Scientist: The target is an ACB domain-containing protein from a eukaryote: MPKTFEEAAAAIKDWNPTNQPSNDDKLTIYALYKQATVGDNNTPRPGMFDLTGKAKHDAWTAKKGLSQEDAKAAYVAEVERQMSVYQ

The starting antibody Fv, numbered sequentially along each chain, is: VH: QVQLVQSGGEVKKPGASVKVSCKASGYISTYYLVSWVRQAPGQGLEWMGWIMPSEDKTNYEQKFQGRVTMTTDTSTGTAYMELRSLTSDDTAVYYCARIEPNVSLFDDSGNMIVWGQGTTVTVSS VL: DIQLTQSPDSLAVSLGERATINCKSSQSVPKNYYGQDDLAWYQQKPGQPPKLLIYWASTRHSGVPDRFSGSGSGTDFTLTISSLQAEDVAVYYCQQKSRTTVTFGGGTKVDIK

The predicted pose of the binder on its target:
Amino acid sequence: MPKTFEEAAAAIKDWNPTNQPSNDDKLTIYALYKQATVGDNNTPRPGMFDLTGKAKHDAWTAKKGLSQEDAKAAYVAEVERQMSVYQ
Amino acid sequence: QVQLVQSGGEVKKPGASVKVSCKASGYISTYYLVSWVRQAPGQGLEWMGWIMPSEDKTNYEQKFQGRVTMTTDTSTGTAYMELRSLTSDDTAVYYCARIEPNVSLFDDSGNMIVWGQGTTVTVSS
Amino acid sequence: DIQLTQSPDSLAVSLGERATINCKSSQSVPKNYYGQDDLAWYQQKPGQPPKLLIYWASTRHSGVPDRFSGSGSGTDFTLTISSLQAEDVAVYYCQQKSRTTVTFGGGTKVDIK
């Protein structure tokens, strides 16, 4: 049986793989979580020198138009994918 | 982990130009900024400008406007700083600093910053 | 443009004693998204590039010992080394980032008395 969104989010909290995910993979999980829980990003973009904040903001903005229901399904799939790749 | 290696030291005459390279190796984010900073002998750190290739932007300190050009070559992971119309006041160690996102799953963190080893440029007649 | 003035230019402190370095900005330092002042402190040893110690005025960079702390807001900032160690002999610089520009303070040389 596939995980529910709530189960996947809980699993991520306890997840501490020896082989850490790349920045891009971390951004994907972050962006899908925000799209699933908040919806479209309507926050202002961070300043020029806040590269981390800009990367997170832009990754979430790229999910614009994805319904919260579809974002939850994508989040579950991505968590399972990353947990199989990173151990 | 990203490492930066700068080109070797140079001796130049007044009026010449110098082009310093800064090559990144290891994993490289697509989202980064390179800042150039110089330090004259016995003096403090002086910011010269930055380049952000992902946004096709540069910004130079007013003092260097018209004399400096910062570029990148993404195929080699190399940043360049060219300083023209050199005078003895340009004698310094020139540093590149590469700034990238440092993403965490659970909290916000500052950027990752890596510095090159420095390139000594000596301008003498 | 924002100018940063550090004081003192140099100081000598006995091993294990407190060193205090001040950085004064000509204008209020811009705040990040979280409302923190975007001011950093760097350590530089001879022949080496600068090393980041503190960012966002008071946040220690990863791996920086607890004896380093930053404080202040607006225009007045302080780097404190609570118990000076031999390896802390260096020049220290404050740095601010405005919207598109970067400024460094003039530096403070710290020596052992």

Colleague: All structures and outcomes here are computed rather than measured, with each mutation's effect inferred from the predicted interface.

Scientist: What does heavy V103N do?

Colleague: It gives a large predicted loss. The parent's valine, in CDR-H3, rests against target N23, K26 and L27 and makes a backbone hydrogen bond to K26. The mutant cannot be placed reliably on the target. Asparagine is similar in size but polar, so this spot probably needs a hydrophobic side chain.

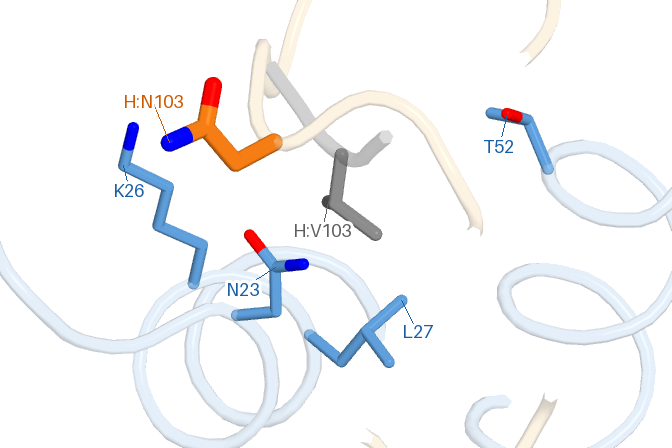
Heavy V103N near target N23, K26, L27 and T52, with the old side chain gray, the new one orange and target residues blue. Only one of the repeated predictions is pictured each time, with dashes for its possible hydrogen bonds; the text counts only contacts that most of the models share.

Scientist: And heavy Y27L + heavy N102Y?

Colleague: Another large predicted loss, again with no dependable binding mode. Heavy Y27 in CDR-H1 only grazes target D24, whereas heavy N102 in CDR-H3 makes a backbone hydrogen bond to target T52. A bulky ring might distort that loop, but either mutation could be responsible.

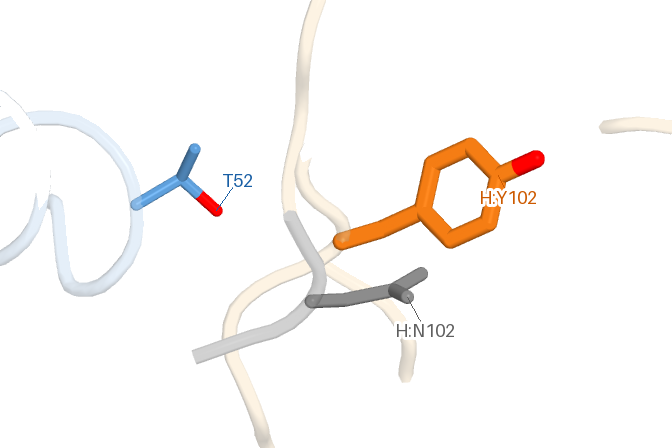
Heavy N102Y beside target T52.

Scientist: How about heavy M52E + light K97Y?

Colleague: The prediction is a loss. In CDR-H2, the glutamate trades methionine's contact with target M48 for a salt bridge to target K54. The CDR-L3 tyrosine lies against target F49, as the lysine does. Meanwhile heavy P101 loses its hold on target N23 and A55. The new salt bridge apparently cannot make up for what the pair disturbs.

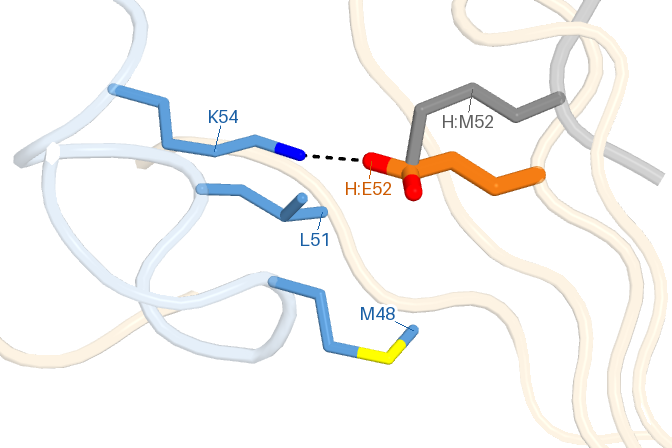
Heavy M52E with target M48, L51 and K54.

Scientist: What happens with light R99W?

Colleague: A predicted loss. This CDR-L3 arginine only brushes target M48 and F49, and tryptophan settles against target G47. The added contact does not explain the result, though a rigid ring may suit this loop less than a flexible, charged side chain.

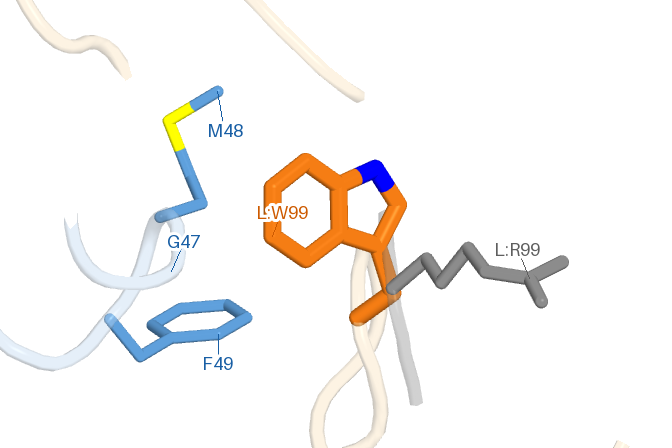
Light R99W with target G47, M48 and F49.

Scientist: What about heavy N111D?

Colleague: That brings a predicted gain, and the mutant becomes the parent. The CDR-H3 asparagine hydrogen-bonds to the backbone of target F49, L51 and T52. Aspartate drops the F49 bond but keeps the others, along with the bond to the T52 side chain and the packing against L51. Heavy Y31 also shifts from target D58 to L51 and K54. A carboxylate accepts hydrogen bonds well from backbone NH groups, which may outweigh having target D50's negative charge nearby.

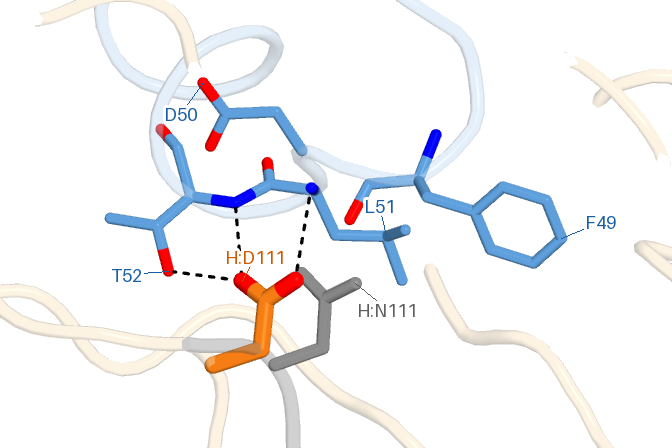
Heavy N111D with target F49, D50, L51 and T52.

Scientist: From there, heavy I99W + heavy D111Q?

Colleague: The predicted loss is large. Tryptophan at heavy 99, in CDR-H3, skims target L51 just as isoleucine does. Glutamine keeps none of the aspartate's bonds to target L51 and T52, and light V102 leaves target F49. Glutamine may be too long for this spot, although the bulky tryptophan could share the blame.

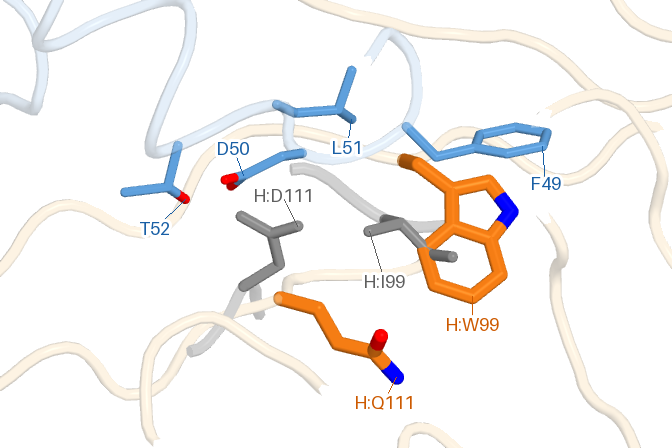
Heavy D111Q and heavy I99W with target F49, D50, L51 and T52.

Scientist: How does light T100N + light V102I fare?

Colleague: It comes out as a predicted loss. In CDR-L3, light 100 stays at the fringe of target F49, and isoleucine contacts that ring as valine does. Heavy Y31 and heavy M52, however, both lose target L51. The pair may nudge the heavy chain out of position.

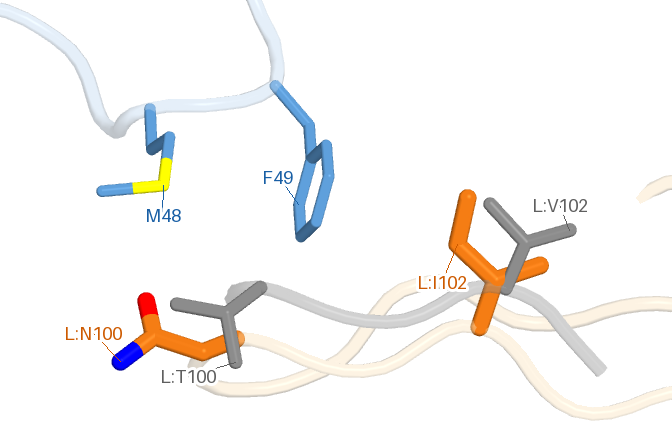
Light V102I and light T100N with target M48 and F49.

Scientist: And heavy F106I + heavy D111L?

Colleague: A large loss is predicted. In CDR-H3, phenylalanine covers target I12 and K13, while isoleucine reaches only K13. Leucine is roughly aspartate's shape but cannot replace its side-chain hydrogen bonds around target L51 and T52, and heavy N102 loses its bond to T52 too. Both mutations remove contacts, so both may contribute.

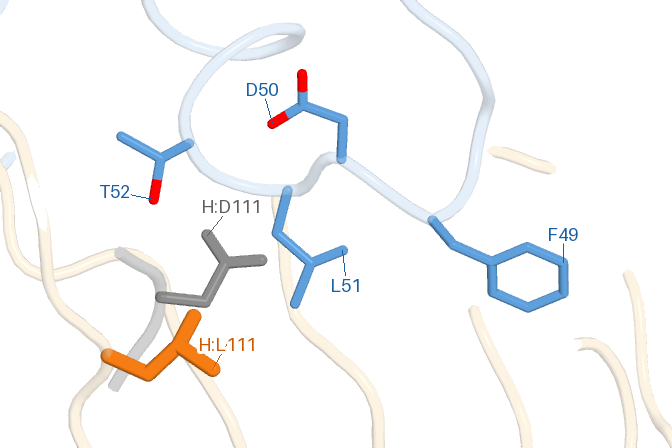
Heavy D111L with target F49, D50, L51 and T52.

Scientist: What comes of heavy Y31A + light T101F?

Colleague: Essentially no predicted change, so the parent stays. Alanine gives up the CDR-H1 tyrosine's hydrogen bond to target K54 and most of its contact with L51. Light 101 in CDR-L3 is marginal to target F49 with either side chain. The tyrosine seems dispensable, unless the mutations offset each other.

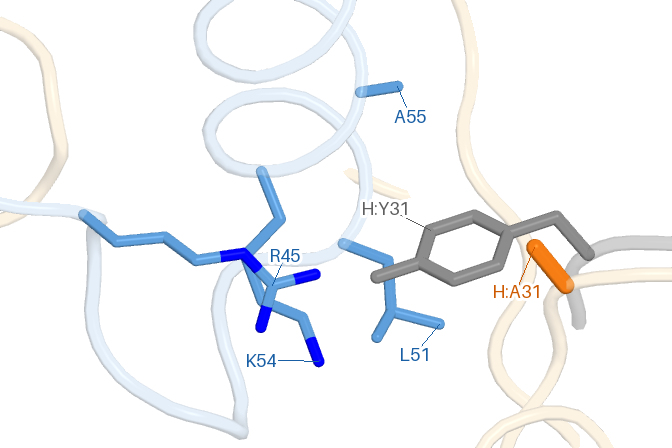
Heavy Y31A with target R45, L51, K54 and A55.

Scientist: What about heavy E55F + heavy N102T?

Colleague: A large predicted loss, with no trustworthy placement of the antibody. Heavy E55 in CDR-H2 forms salt bridges with target R45 and K54, which phenylalanine cannot do. Threonine could also upset the loop where heavy N102's backbone bonds to target T52. Their effects cannot be separated.

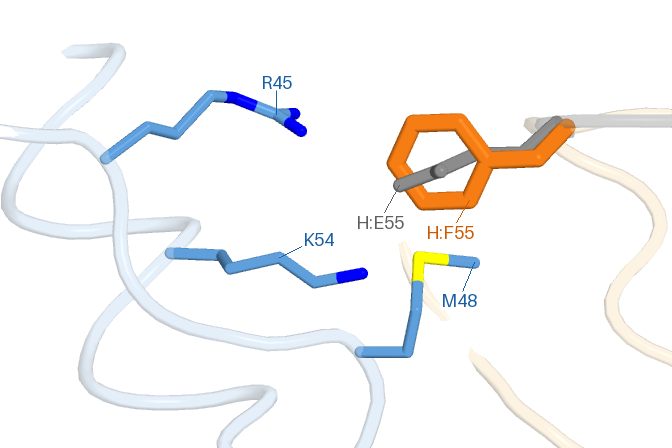
Heavy E55F with target R45, M48 and K54.

Scientist: And heavy D111G + light S98F?

Colleague: Here too the predicted loss is large and the docking uncertain. Glycine removes the side chain that anchors CDR-H3 at target L51 and T52, and may loosen the loop. Light S98 in CDR-L3 sits at the edge of target F49, where a phenylalanine might cause crowding.

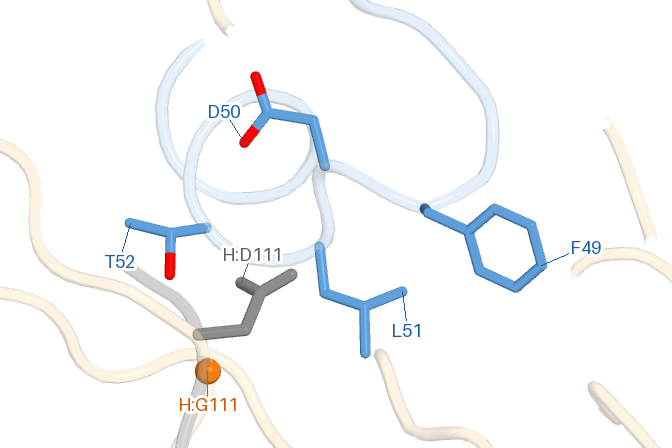
Heavy D111G with target F49, D50, L51 and T52.

Scientist: How about heavy E55Y + heavy D111Y?

Colleague: This mutant shows a large predicted loss and no credible bound arrangement. Neutral rings replace the carboxylates that pair with target R45 and K54 and bond around target L51 and T52. Losing that polar anchoring is a plausible cause, though neither position is isolated.

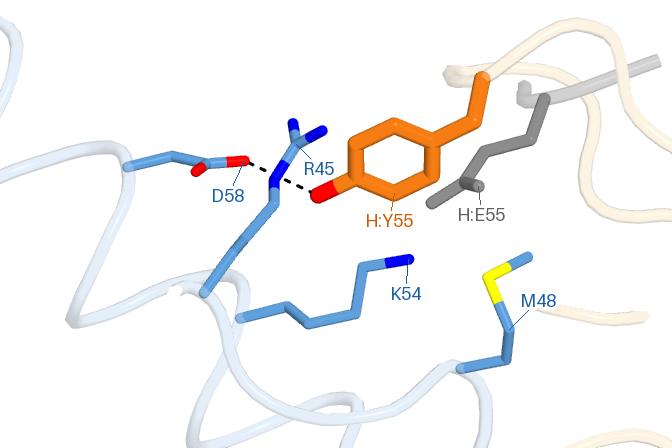
Heavy E55Y with target R45, M48, K54 and D58.

Scientist: What does heavy V103I + light D38Q do?

Colleague: It yields a predicted gain, and both mutations pass into the parent. Isoleucine keeps valine's contacts with target N23, K26 and L27 and also reaches T52, consistent with the hydrophobic preference that heavy V103N suggests. In CDR-L1, the aspartate has no lasting target contact, whereas glutamine hydrogen-bonds to the backbone of target F49. Heavy L33 and heavy I99 also close in on target M48 and F49, respectively. Either mutation could supply the benefit.

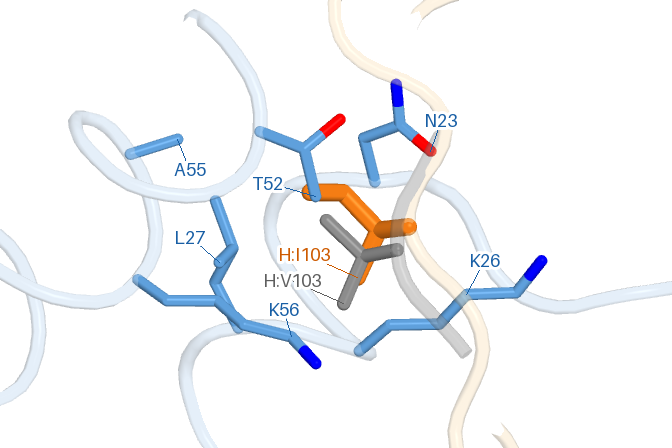
Heavy V103I with target N23, K26, L27, T52, A55 and K56.

Scientist: Next, heavy L105Q + light N32Q?

Colleague: The result is a predicted loss. The CDR-H3 leucine nestles against target W15, K26 and I29, and glutamine retains only I29. In CDR-L1, light Q32 turns a faint contact with target D50 into a hydrogen bond, but light Y33 loses its bond to target Y30. Putting a polar group in leucine's hydrophobic niche is a likely cost.

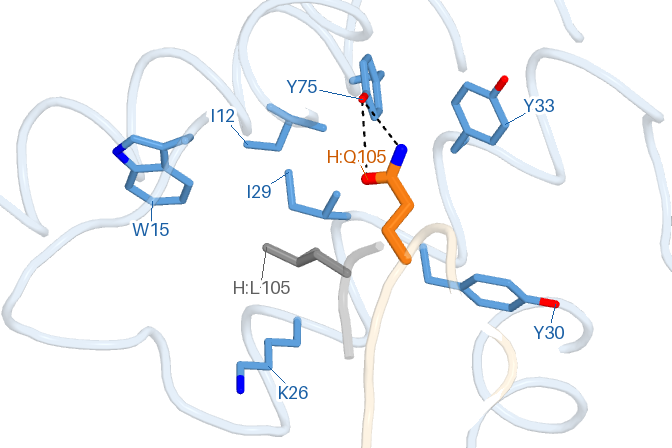
Heavy L105Q with target I12, W15, K26, I29, Y30, Y33 and Y75.

Scientist: And heavy Y31F + light T100I?

Colleague: The prediction is about level, and the parent is kept. Phenylalanine preserves the contact with target L51 and also leans on K54, while light 100 stays peripheral to target M48 and F49. As with alanine, heavy 31 appears tolerant.

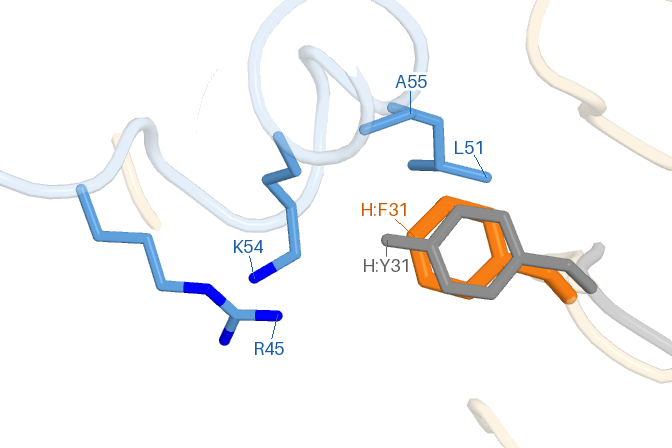
Heavy Y31F with target R45, L51, K54 and A55.

Scientist: What happens with heavy M52V + light V102A?

Colleague: A predicted gain makes this the new parent. Valine keeps target M48 but lets go of L51, and alanine still touches target F49. Framework residue heavy W47 now meets F49 and heavy Y31 regains its bond to target K54, although light Q38 loses its bond to F49. Smaller nonpolar side chains may let the target loop settle better. That fits the losses in mutants carrying heavy M52E or light V102I, but none of these mutations appears alone.

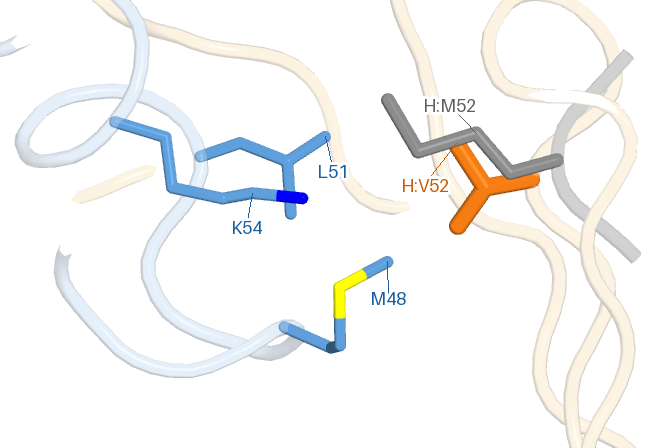
Heavy M52V with target M48, L51 and K54.

Scientist: What about heavy I113E?

Colleague: No real change is predicted, so it is not carried forward. Neither side chain at this CDR-H3 position makes sustained contact with the target, which probably explains why the charge matters so little.

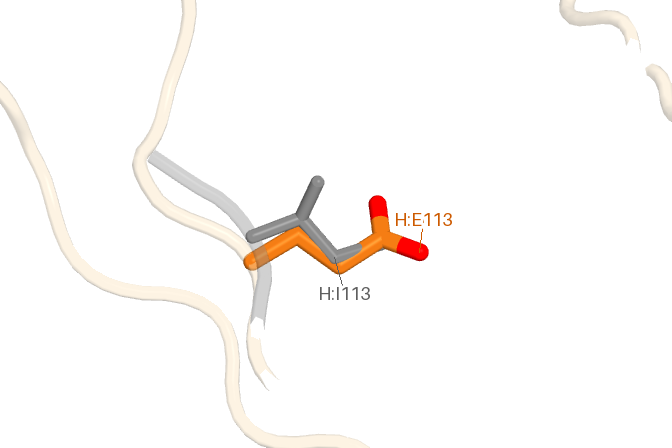
Heavy I113E, with no target residue close enough to be drawn.

Scientist: And heavy P101A + light R99I?

Colleague: That is a predicted loss. Alanine keeps proline's contacts with target L51 and T52, though it may make CDR-H3 less rigid. In this parent, light R99 hydrogen-bonds to the backbone of target R45. Isoleucine forfeits that bond while keeping the G47 contact and the backbone pairing with M48. Either mutation could be the cause.

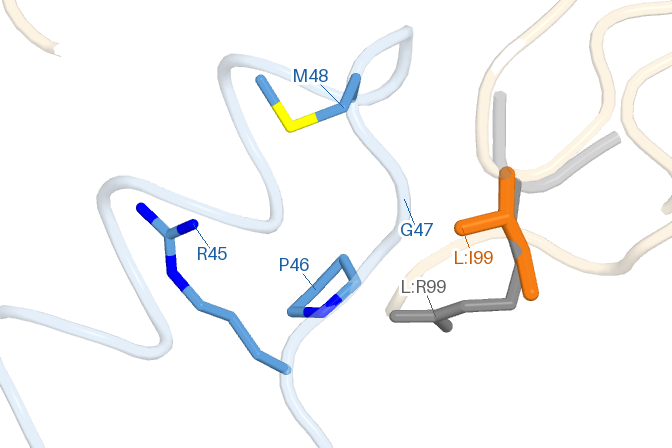
Light R99I with target R45, P46, G47 and M48.

Scientist: Which design is best overall?

Colleague: The current parent, carrying heavy M52V + heavy V103I + heavy N111D + light D38Q + light V102A. It shows a large predicted gain over the start, and its interface is modelled with confidence.

Its sequence is: VH: QVQLVQSGGEVKKPGASVKVSCKASGYISTYYLVSWVRQAPGQGLEWMGWIVPSEDKTNYEQKFQGRVTMTTDTSTGTAYMELRSLTSDDTAVYYCARIEPNISLFDDSGDMIVWGQGTTVTVSS VL: DIQLTQSPDSLAVSLGERATINCKSSQSVPKNYYGQDQLAWYQQKPGQPPKLLIYWASTRHSGVPDRFSGSGSGTDFTLTISSLQAEDVAVYYCQQKSRTTATFGGGTKVDIK

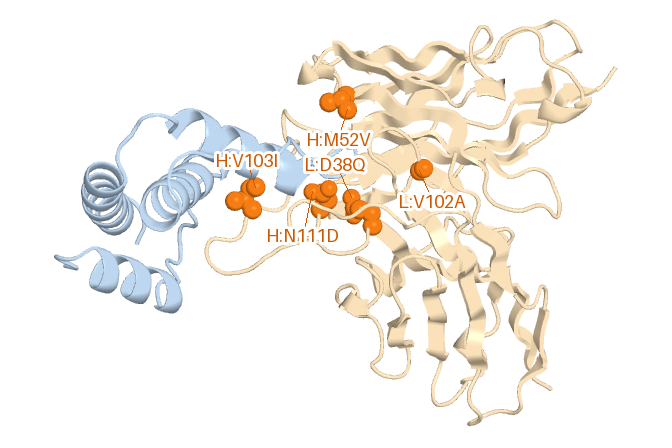
The final complex, with the target pale blue, the binder pale orange and side chains that differ from the start shown as orange spheres.

Scientist: So what does this target want from a binder?

Colleague: The predictions favor hydrophobic CDR-H3 side chains against its helices: isoleucine or valine at heavy 103 by target N23, K26 and L27, leucine at heavy 105 by target W15 and I29, and phenylalanine at heavy 106 by target I12 and K13. They also favor a short hydrogen-bond acceptor at heavy 111, aspartate over asparagine, for target L51 and T52, and an acid at heavy 55 facing target R45 and K54.

Around target M48 and F49, the favored arrangement combines heavy W47 and heavy W50 with small nonpolar residues at heavy 52 and light 102. Light R99 holds that target loop's backbone. Light Y33 and light Y34, never varied, engage target Y30 and K56. Heavy 31 and heavy 113 seem forgiving.

The predictions argue against polar residues at heavy 103 or heavy 105, rings at heavy 55, longer, nonpolar or absent side chains at heavy 111, and replacing heavy P101, heavy N102 or light R99. Much of this rests on paired mutations, with the most direct evidence at heavy 103, heavy 111 and light 99. An added salt bridge or hydrogen bond is no guarantee of a predicted gain when existing packing is lost.